Replacements in a minibinder designed against a Mor domain protein

The target was a Mor transcription activator domain-containing protein from Enterobacterales.

Target sequence: MTNKQKMRQSAEVLSDMATHISCRLVMYGVDKRQSESIAVDIMAYLSDVYGGLNLYFPKGTKDQNEEKYDLVFADFNEGIPIAEIAKKYGYSLQWIYNIIAQKRREYRNSLKDSAARH

Starting binder sequence: SKAKIKALRARIRFLLQQGIENLILKYVYKLKAERAGPDEGAEKEEYERLAEEYFENAADYFRRALEVSKELREELAANGLDPDDEEEELEEQ

Predicted complex (target, then binder):
């Protein structure tokens, strides 16, 4: 992957994060114009800290189950036992396995999409 | 290993998501403090305290994400992959 392609993907990810941040601020009662300004400020701060890093974020407009699935997958990857994860999120053991399988497929497909843009 | 690389990337994403949410809340409470009226002095102080706490939480999450990023770069290098080109080390056959 070329540096230009990496920068394009990073810009798309950062745009999705800015949209997510703005939407979250509106949910907390911040007016839309101020929410957009704060999201830009937050993205500028993150860019200064993470300049040159590749970041993989889910798009910020996915449903609430998708957010919980990301948290489940993160806990699994940190080594938290499946039974504890199931209790924490209120899912069955089988559903936890389904979430993990889904997230592994999404990870794999995301990497293929990035590679295909070469 | 490829499994470890994927786990480290997911851990970084989780830590960044947590840091961002805390940073959002820092701004929410900063704004609440700015809007507090003259008879809301105690509320204003509590909002300012919460904003500071959320900012400290965000900084901790970001610091932890950078630490895991260092571990990811080491794992990439150990597998003969470019530590600065994360797309190459995760391509599927």
């Amino acid at each position: 992957m070329t540096n230009k392609q990496k920068m394009r993907q990073s810009a798309e990810v950062l745009s999705d994060m800015a949209t997510h941040i703005s939407c979250r601020l509106v949910m907390y009662g911040v007016d839309k114009r101020q929410s957009e300004s704060i999201a830009v400020d937050i993205m500028a701060y993150l860019s200064d800290v993470y300049g040159g890093l590749n970041l993989y974020f889910p798009k910020g407009t996915k449903d609430q189950n998708e957010e919980k699935y990301d948290l489940v997958f993160a806990d699994f990857n940190e080594g938290i036992p499946i039974a504890e994860i199931a209790k924490k999120y209120g899912y069955s053991l089988q559903w936890i396995y389904n979430i993990i399988a889904q997230k592994r497929r999404e990870y794999r497909n995301s990497l293929k999409d990035s590679a295909a843009r070469h | 290993s490829k499994a470890k690389i994927k786990a480290l990337r997911a851990r970084i994403r989780f830590l960044l998501q947590q840091g961002i949410e805390n940073l959002i809340l820092k701004y929410v409470y900063k704004l609440k403090a700015e809007r507090a009226g003259p008879d809301e002095g105690a509320e204003k102080e509590e909002y300012e305290r919460l904003a500071e706490e959320y900012f400290e939480n965000a900084a901790d999450y970001f610091r932890r994400a950078l630490e895991v990023s260092k571990e990811l770069r080491e794992e990439l290098a150990a597998n003969g992959l470019d530590p600065d080109d994360e797309e190459e080390e995760l391509e599927e056959q």

All structures and effects were computed, not measured, with each effect obtained by comparing predicted interfaces.

1. The binder replacements Q17S+E92I were predicted to be harmless, and the starting design remained the baseline. Q17, in the binder's first helix, had rested against target F57, whereas the shorter serine made no lasting contact. Loop position 92 made none as either residue. The binder shifted and its L16 reached target L53, which may have offset the loss.

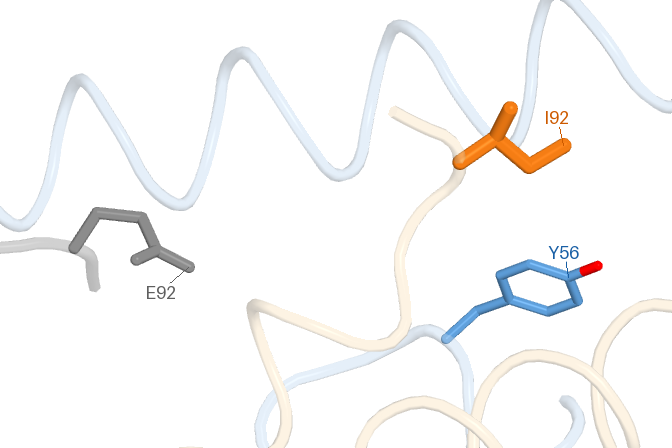
E92I near target Y56, with the old binder overlaid on the new pose; close-ups show old side chains in gray, new ones in orange and target residues in blue. These views use one predicted model apiece and draw its polar contacts as dashes; the description keeps to bonds found in a majority of the models.

2. A10S+L25F+Y27F+E92M was predicted to be harmful and was discarded. The candidate could not be placed reliably on the target. In the baseline, binder L25 lay against target Y28 and binder Y27 against target I38 and I42, while A10 and E92 had no regular partners. Extra bulk at 25 or the missing hydroxyl at 27 may have mattered, but neither was tested alone.

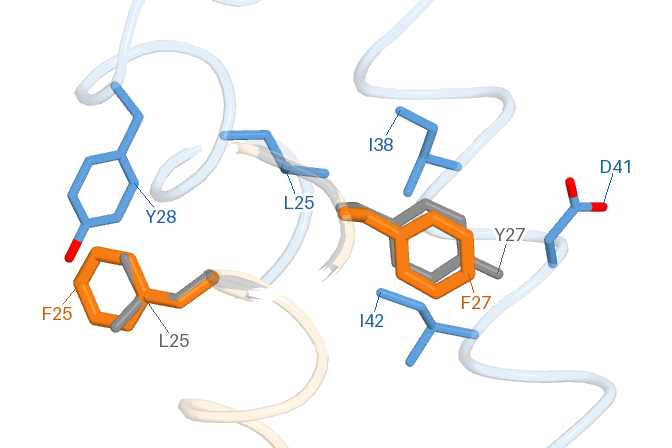
Y27F and L25F overlaid on the baseline pose, with target L25, Y28, I38, D41 and I42.

3. I24M+E86T left the prediction essentially unchanged, so the baseline stood. Binder I24 had packed among target I21, R24, L25 and Y28. Methionine, also hydrophobic, kept all but Y28. In the loop, E86 had grazed target N54 and Y56, while threonine packed against N54 and L55. The shifted pose also brought binder L16 to target L53, and binder D82 to target W95 and a hydrogen bond with Y69, without net benefit.

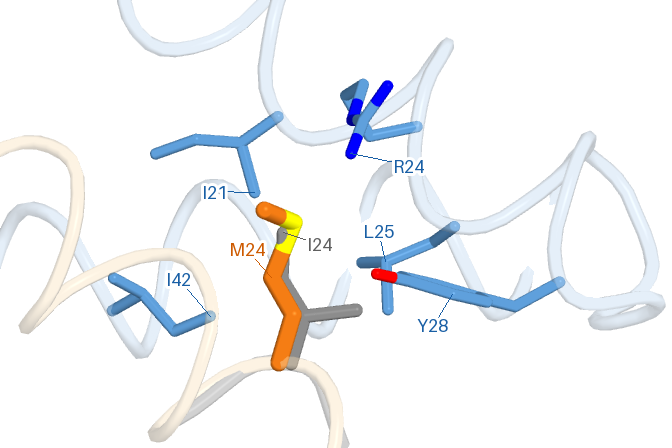
I24M among target I21, R24, L25, Y28 and I42, with the old binder overlaid on the new pose.

4. Y27I+L31Y was predicted to be very harmful and was dropped. No dependable binding arrangement emerged. Binder Y27 had covered target I38 and I42, and binder L31 had met target V30 and Q34 farther along the same helix. Exchanging the places of an aromatic and an aliphatic side chain plausibly left a gap at one site or crowded the other.

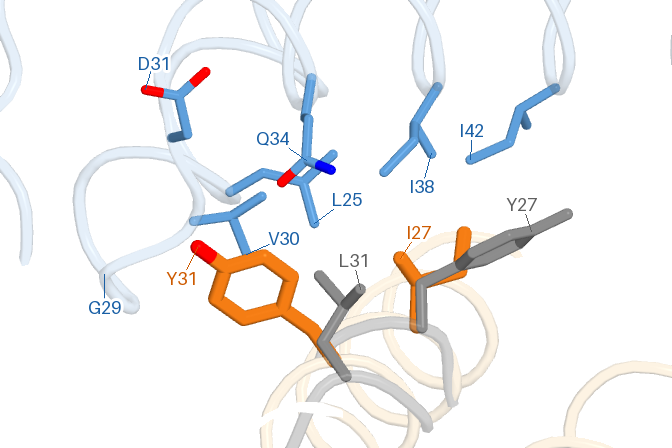
Y27I and L31Y near target V30, Q34, I38 and I42.

5. F14I+E86G came out as harmless in the prediction and was not adopted. Binder position 14 had no consistent partner before or after. Glycine at 86 traded glancing contacts with target N54 and Y56 for one with P58. As the pose moved, binder R13 hydrogen-bonded to target Y56, and binder D82 hydrogen-bonded to target Y69 and lay against W95. Neither replaced side chain appeared essential.

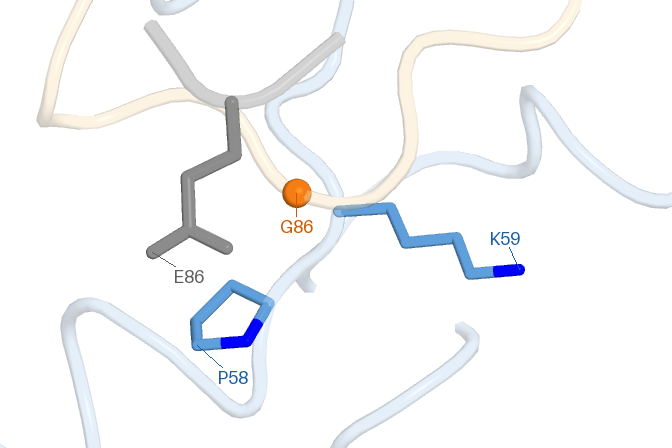
E86G near target P58 and K59, with the old binder overlaid on the new pose.

6. L25R+F62V+E91R+E92Q had a neutral predicted effect, leaving the baseline in place. Arginine at binder position 25 hydrogen-bonded to target Y28, on which leucine had packed. In the second helix, F62 had contacted target L46 and Y50, but the smaller valine met only V49. In the shifted pose, binder R91 gained contact with target Y91, while position 92 stayed free. Gains and losses may have cancelled.

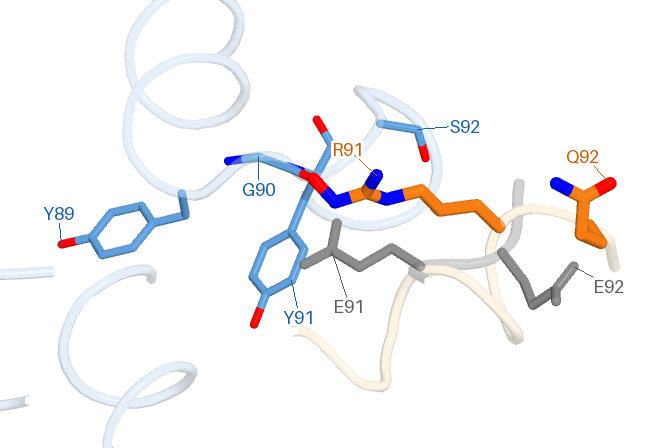
E91R and E92Q near target Y89, G90, Y91 and S92, with the old binder overlaid on the new pose.

7. K6W+I24Q+D85A+L90V was predicted to be strongly harmful and was rejected. The candidate's position on the target became uncertain. Binder K6 and L90 had lacked stable contacts, and D85 had only brushed target M1. Suspicion therefore fell on I24Q, which put a polar amide where isoleucine had fitted against target I21 and L25, although the other replacements could not be excluded.

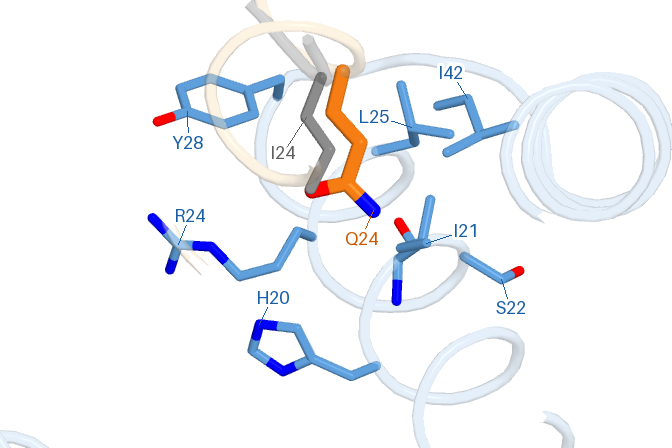
I24Q overlaid on the baseline pose, with target I21, R24, L25 and Y28.

8. F14N+V28I proved harmful in the prediction and was set aside. Binder position 14 still had no regular partner, and isoleucine at 28 packed on target Y28 as valine had. The pose moved, however: binder E21 lost its hydrogen bond to target Y28, and binder L16 exchanged target F57 for L53. The added methyl group may have displaced the helix, or asparagine, a poor helix former, may have weakened it.

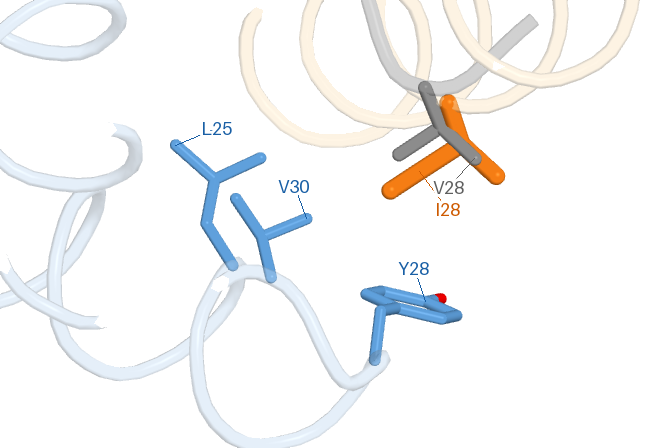
V28I beside target L25, Y28 and V30.

9. R9E+L23Q+I24T+F62V was predicted to do severe harm and was not kept. It yielded no trustworthy pose. Binder L23 had packed against target I42 and Y45, I24 against target I21, R24, L25 and Y28, and F62 against target L46 and Y50. Binder R9 had only skimmed target Y56. Because F62V was tolerated in candidate 6, making two neighboring hydrophobic positions polar seemed the likelier cause.

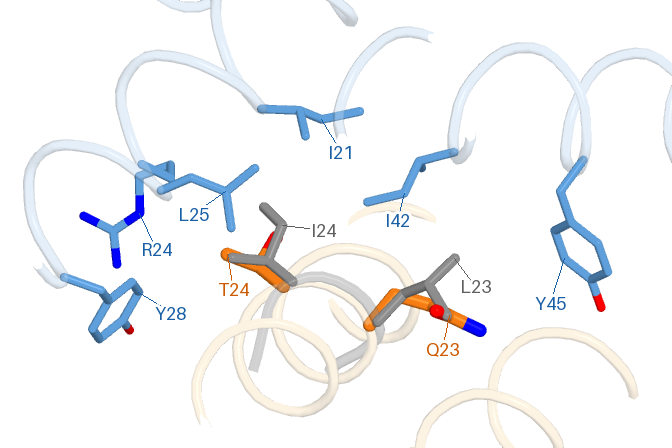
I24T and L23Q overlaid on the baseline pose, with target I21, R24, L25, Y28, I42 and Y45.

10. L90M+E91V was predicted to be harmless, and the baseline was retained. Neither loop residue of the binder had engaged the target consistently. After a shift in pose, methionine just reached target V13 and valine remained free, so the new hydrophobic side chains apparently found little to cover.

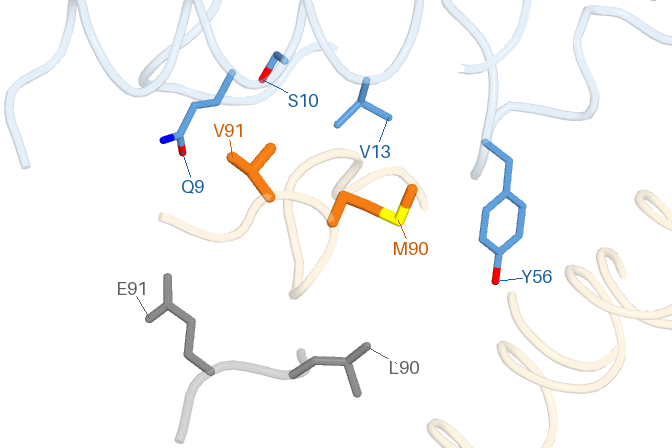
L90M and E91V near target Q9, S10, V13 and Y56, with the old binder overlaid on the new pose.

11. R9L+L31P+F62W+A65G was predicted to be highly harmful and was abandoned. The complex could not be modelled with confidence. Binder L31 had contacted target V30 and Q34, and F62 target L46 and Y50, while R9 was marginal and A65 had no steady partner. Proline and glycine both tend to destabilize helices, and tryptophan may have been too large at 62. These explanations could not be separated.

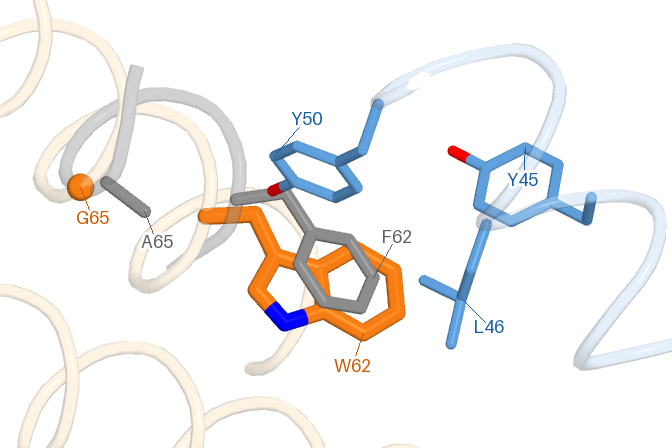
F62W and A65G overlaid on the baseline pose, with target Y45, L46 and Y50.

12. For Q17F+I24Y, the predicted effect was very harmful, and the baseline stayed. No reliable pose was obtained. Binder Q17 had contacted target F57, an interaction that seemed dispensable in candidate 1. The stronger suspect was tyrosine at 24, whose rigid ring and hydroxyl may not have fitted among target I21, R24, L25 and Y28.

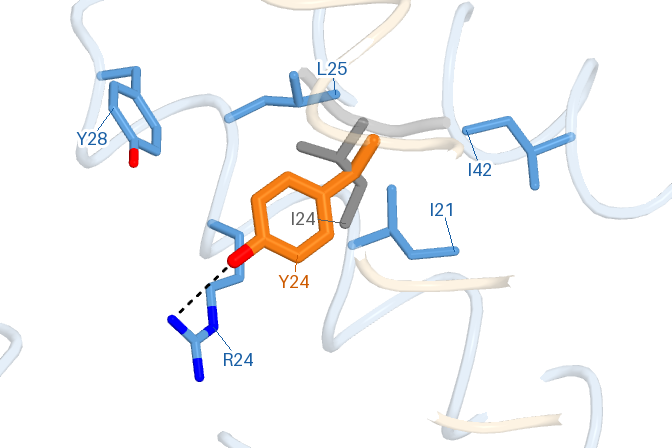
I24Y among target I21, R24, L25, Y28 and I42.

13. L66K+E88I was predicted to be helpful and became the baseline. In the binder's second helix, L66 had packed on target Y50 and L53. Lysine kept the Y50 contact, as its long aliphatic stem allows. Loop residue E88 had been unengaged, whereas isoleucine packed on target L55. The pose shifted and binder L16 left target F57. The new hydrophobic loop contact may have helped, but neither replacement was isolated.

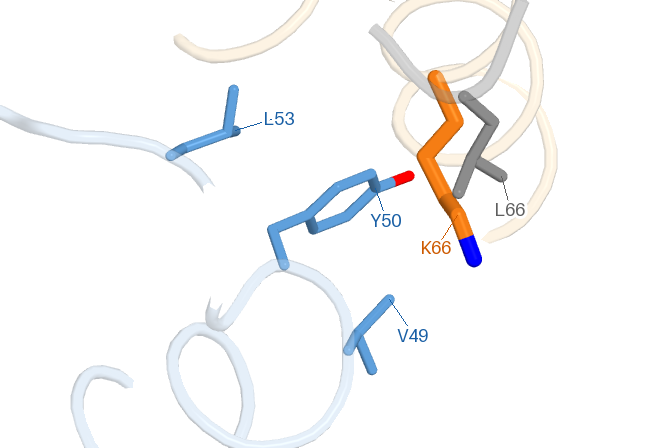
L66K beside target V49, Y50 and L53.

14. E21L+K66M+E86K+Q93L was harmful according to the prediction and was not carried forward. Binder E21 had formed a salt bridge with target R24 and a hydrogen bond with target Y28, while leucine merely grazed R24. Elsewhere the shifted binder gained contacts. M66 added target L53 to Y50, K86 packed on target Y56 where glutamate had brushed G52 and L53, and L90 reached target F57. The formerly free position 93 packed on target H20 and I21 and made a backbone hydrogen bond to R24. Losing the polar interactions of E21 plausibly outweighed these gains.

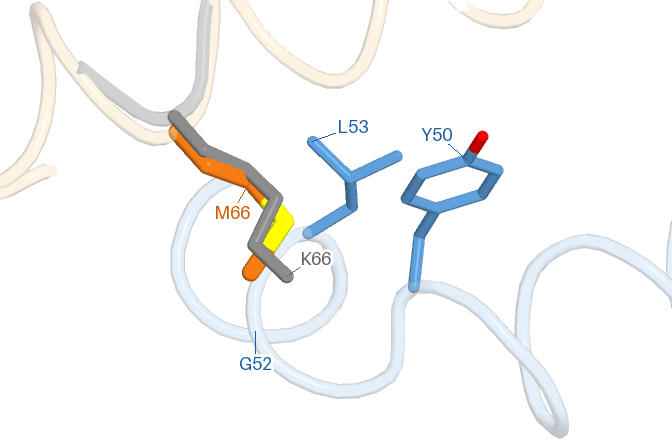
K66M near target Y50, G52 and L53, with the old binder overlaid on the new pose.

15. L23W+I24R was predicted to be severely harmful and was discarded. The binder no longer had a well-defined placement. Its L23 had lain against target I42 and Y45, and its I24 among target I21, R24, L25 and Y28. Tryptophan may have overfilled the first site, while arginine would have brought a positive charge into a largely hydrophobic one, next to target R24.

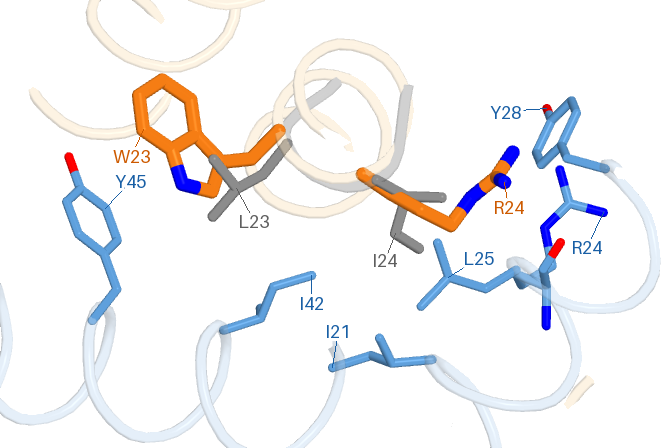
L23W and I24R overlaid on the baseline pose, with target I21, R24, L25, Y28, I42 and Y45.

16. The prediction for Q17W+E89L was helpful, and this candidate took over as the baseline. Binder Q17 had by then no lasting contact, but in the adjusted pose tryptophan packed against target M17 and H20. Loop position 89 remained unengaged. The broad indole ring was the likelier source of the gain, since it could cover surface that glutamine had left open, though it was not tested alone.

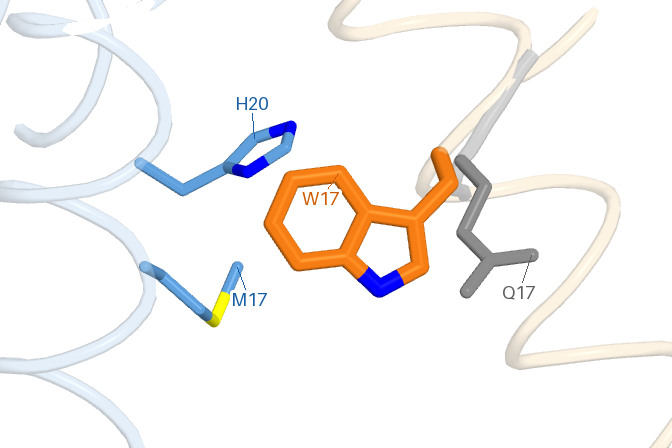
Q17W against target M17 and H20, with the old binder overlaid on the new pose.

17. F14S+L16V+Y54H+A65S was predicted to be helpful and was adopted as the baseline. Binder L16 and A65 had both packed on target Y50. The smaller valine only brushed it, while serine formed a hydrogen bond to it. Binder positions 14 and 54 had no stable contacts in either form. With the pose shifted, binder K66 gained target V49 and binder L90 gained target L14. The hydrogen bond and added packing could each have contributed.

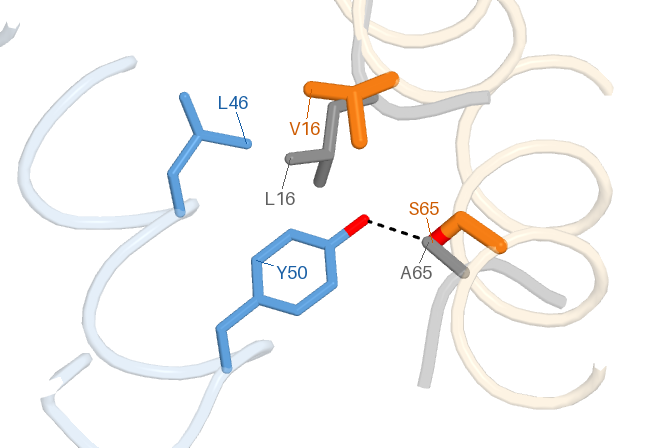
L16V and A65S near target L46 and Y50.

18. A59K+E92M made no appreciable difference to the prediction and was not retained. Both binder positions had been unengaged. Lysine lightly touched target Y45, and methionine packed on target D16 and H20. The pose shifted and binder L90 traded target L14 for Y56, so the loop seemed to have rearranged its contacts without improving the fit.

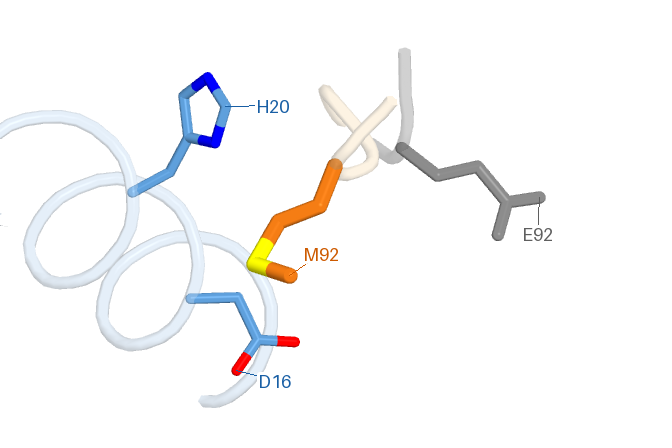
E92M beside target D16 and H20.

19. E21D+I24D was predicted to be very harmful, and the baseline was unchanged. No credible pose remained. Aspartate at binder position 21 kept the charge but may have been too short to reach target R24 and Y28 as glutamate had. At 24, it would have placed a carboxylate against hydrophobic target I21 and L25, where shedding its water would be costly.

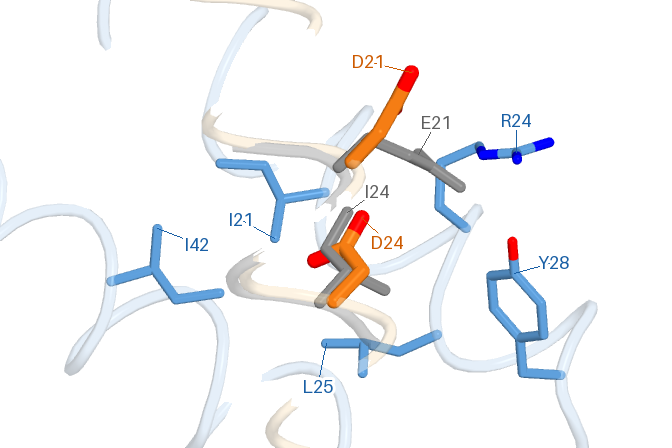
I24D and E21D overlaid on the baseline pose, with target I21, R24, L25, Y28 and I42.

Candidate 17 was the best design overall, with a confidently modelled interface predicted to be far better than that of the start. It carried L66K+E88I, Q17W+E89L and F14S+L16V+Y54H+A65S.

Final binder sequence: SKAKIKALRARIRSLVWQGIENLILKYVYKLKAERAGPDEGAEKEEYERLAEEHFENAADYFRRSKEVSKELREELAANGLDPDDEEILLEEQ

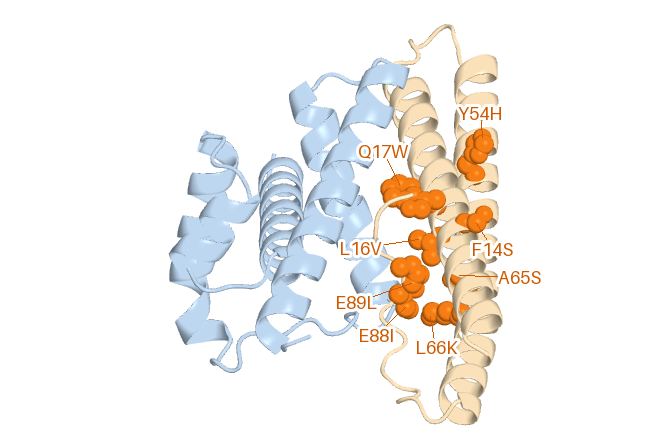
The final complex, with the target in pale blue, the binder in pale orange and side chains that differ from the start as orange spheres.

The predictions favored a hydrophobic face on the binder's first helix. I20 covered target I21 and L46, L23 covered target I42 and Y45, and I24 sat among target I21, R24, L25 and Y28. Binder L25 and V28 met target Y28, binder Y27 met target I38 and I42, and binder L31 met target V30 and Q34. Position 24 appeared to need a medium-sized aliphatic side chain: methionine was tolerated, whereas every candidate with a polar, charged or aromatic residue there fared far worse, always alongside other replacements. Alongside this face, the predictions favored glutamate at 21 to pair with target R24 and Y28, and tryptophan at 17 against target M17 and H20.

On the second helix, the favored design placed F55 on target Y45 and F62 on target Y45, L46, V49 and Y50, although valine at 62 had been tolerated earlier. Binder S65 hydrogen-bonded to target Y50, while K66 packed on target V49 and Y50 and hydrogen-bonded to the V49 backbone. In the loop, binder D85 formed a salt bridge with target K6, E87 a hydrogen bond with target S10, and L90 packed on target V13 and L14, but added loop contacts often brought no predicted gain. The predictions argued against polar or bulky replacements at 23 and 24, loss or shortening of E21, exchanging the side-chain types at 27 and 31, and helix-breaking residues within the helices.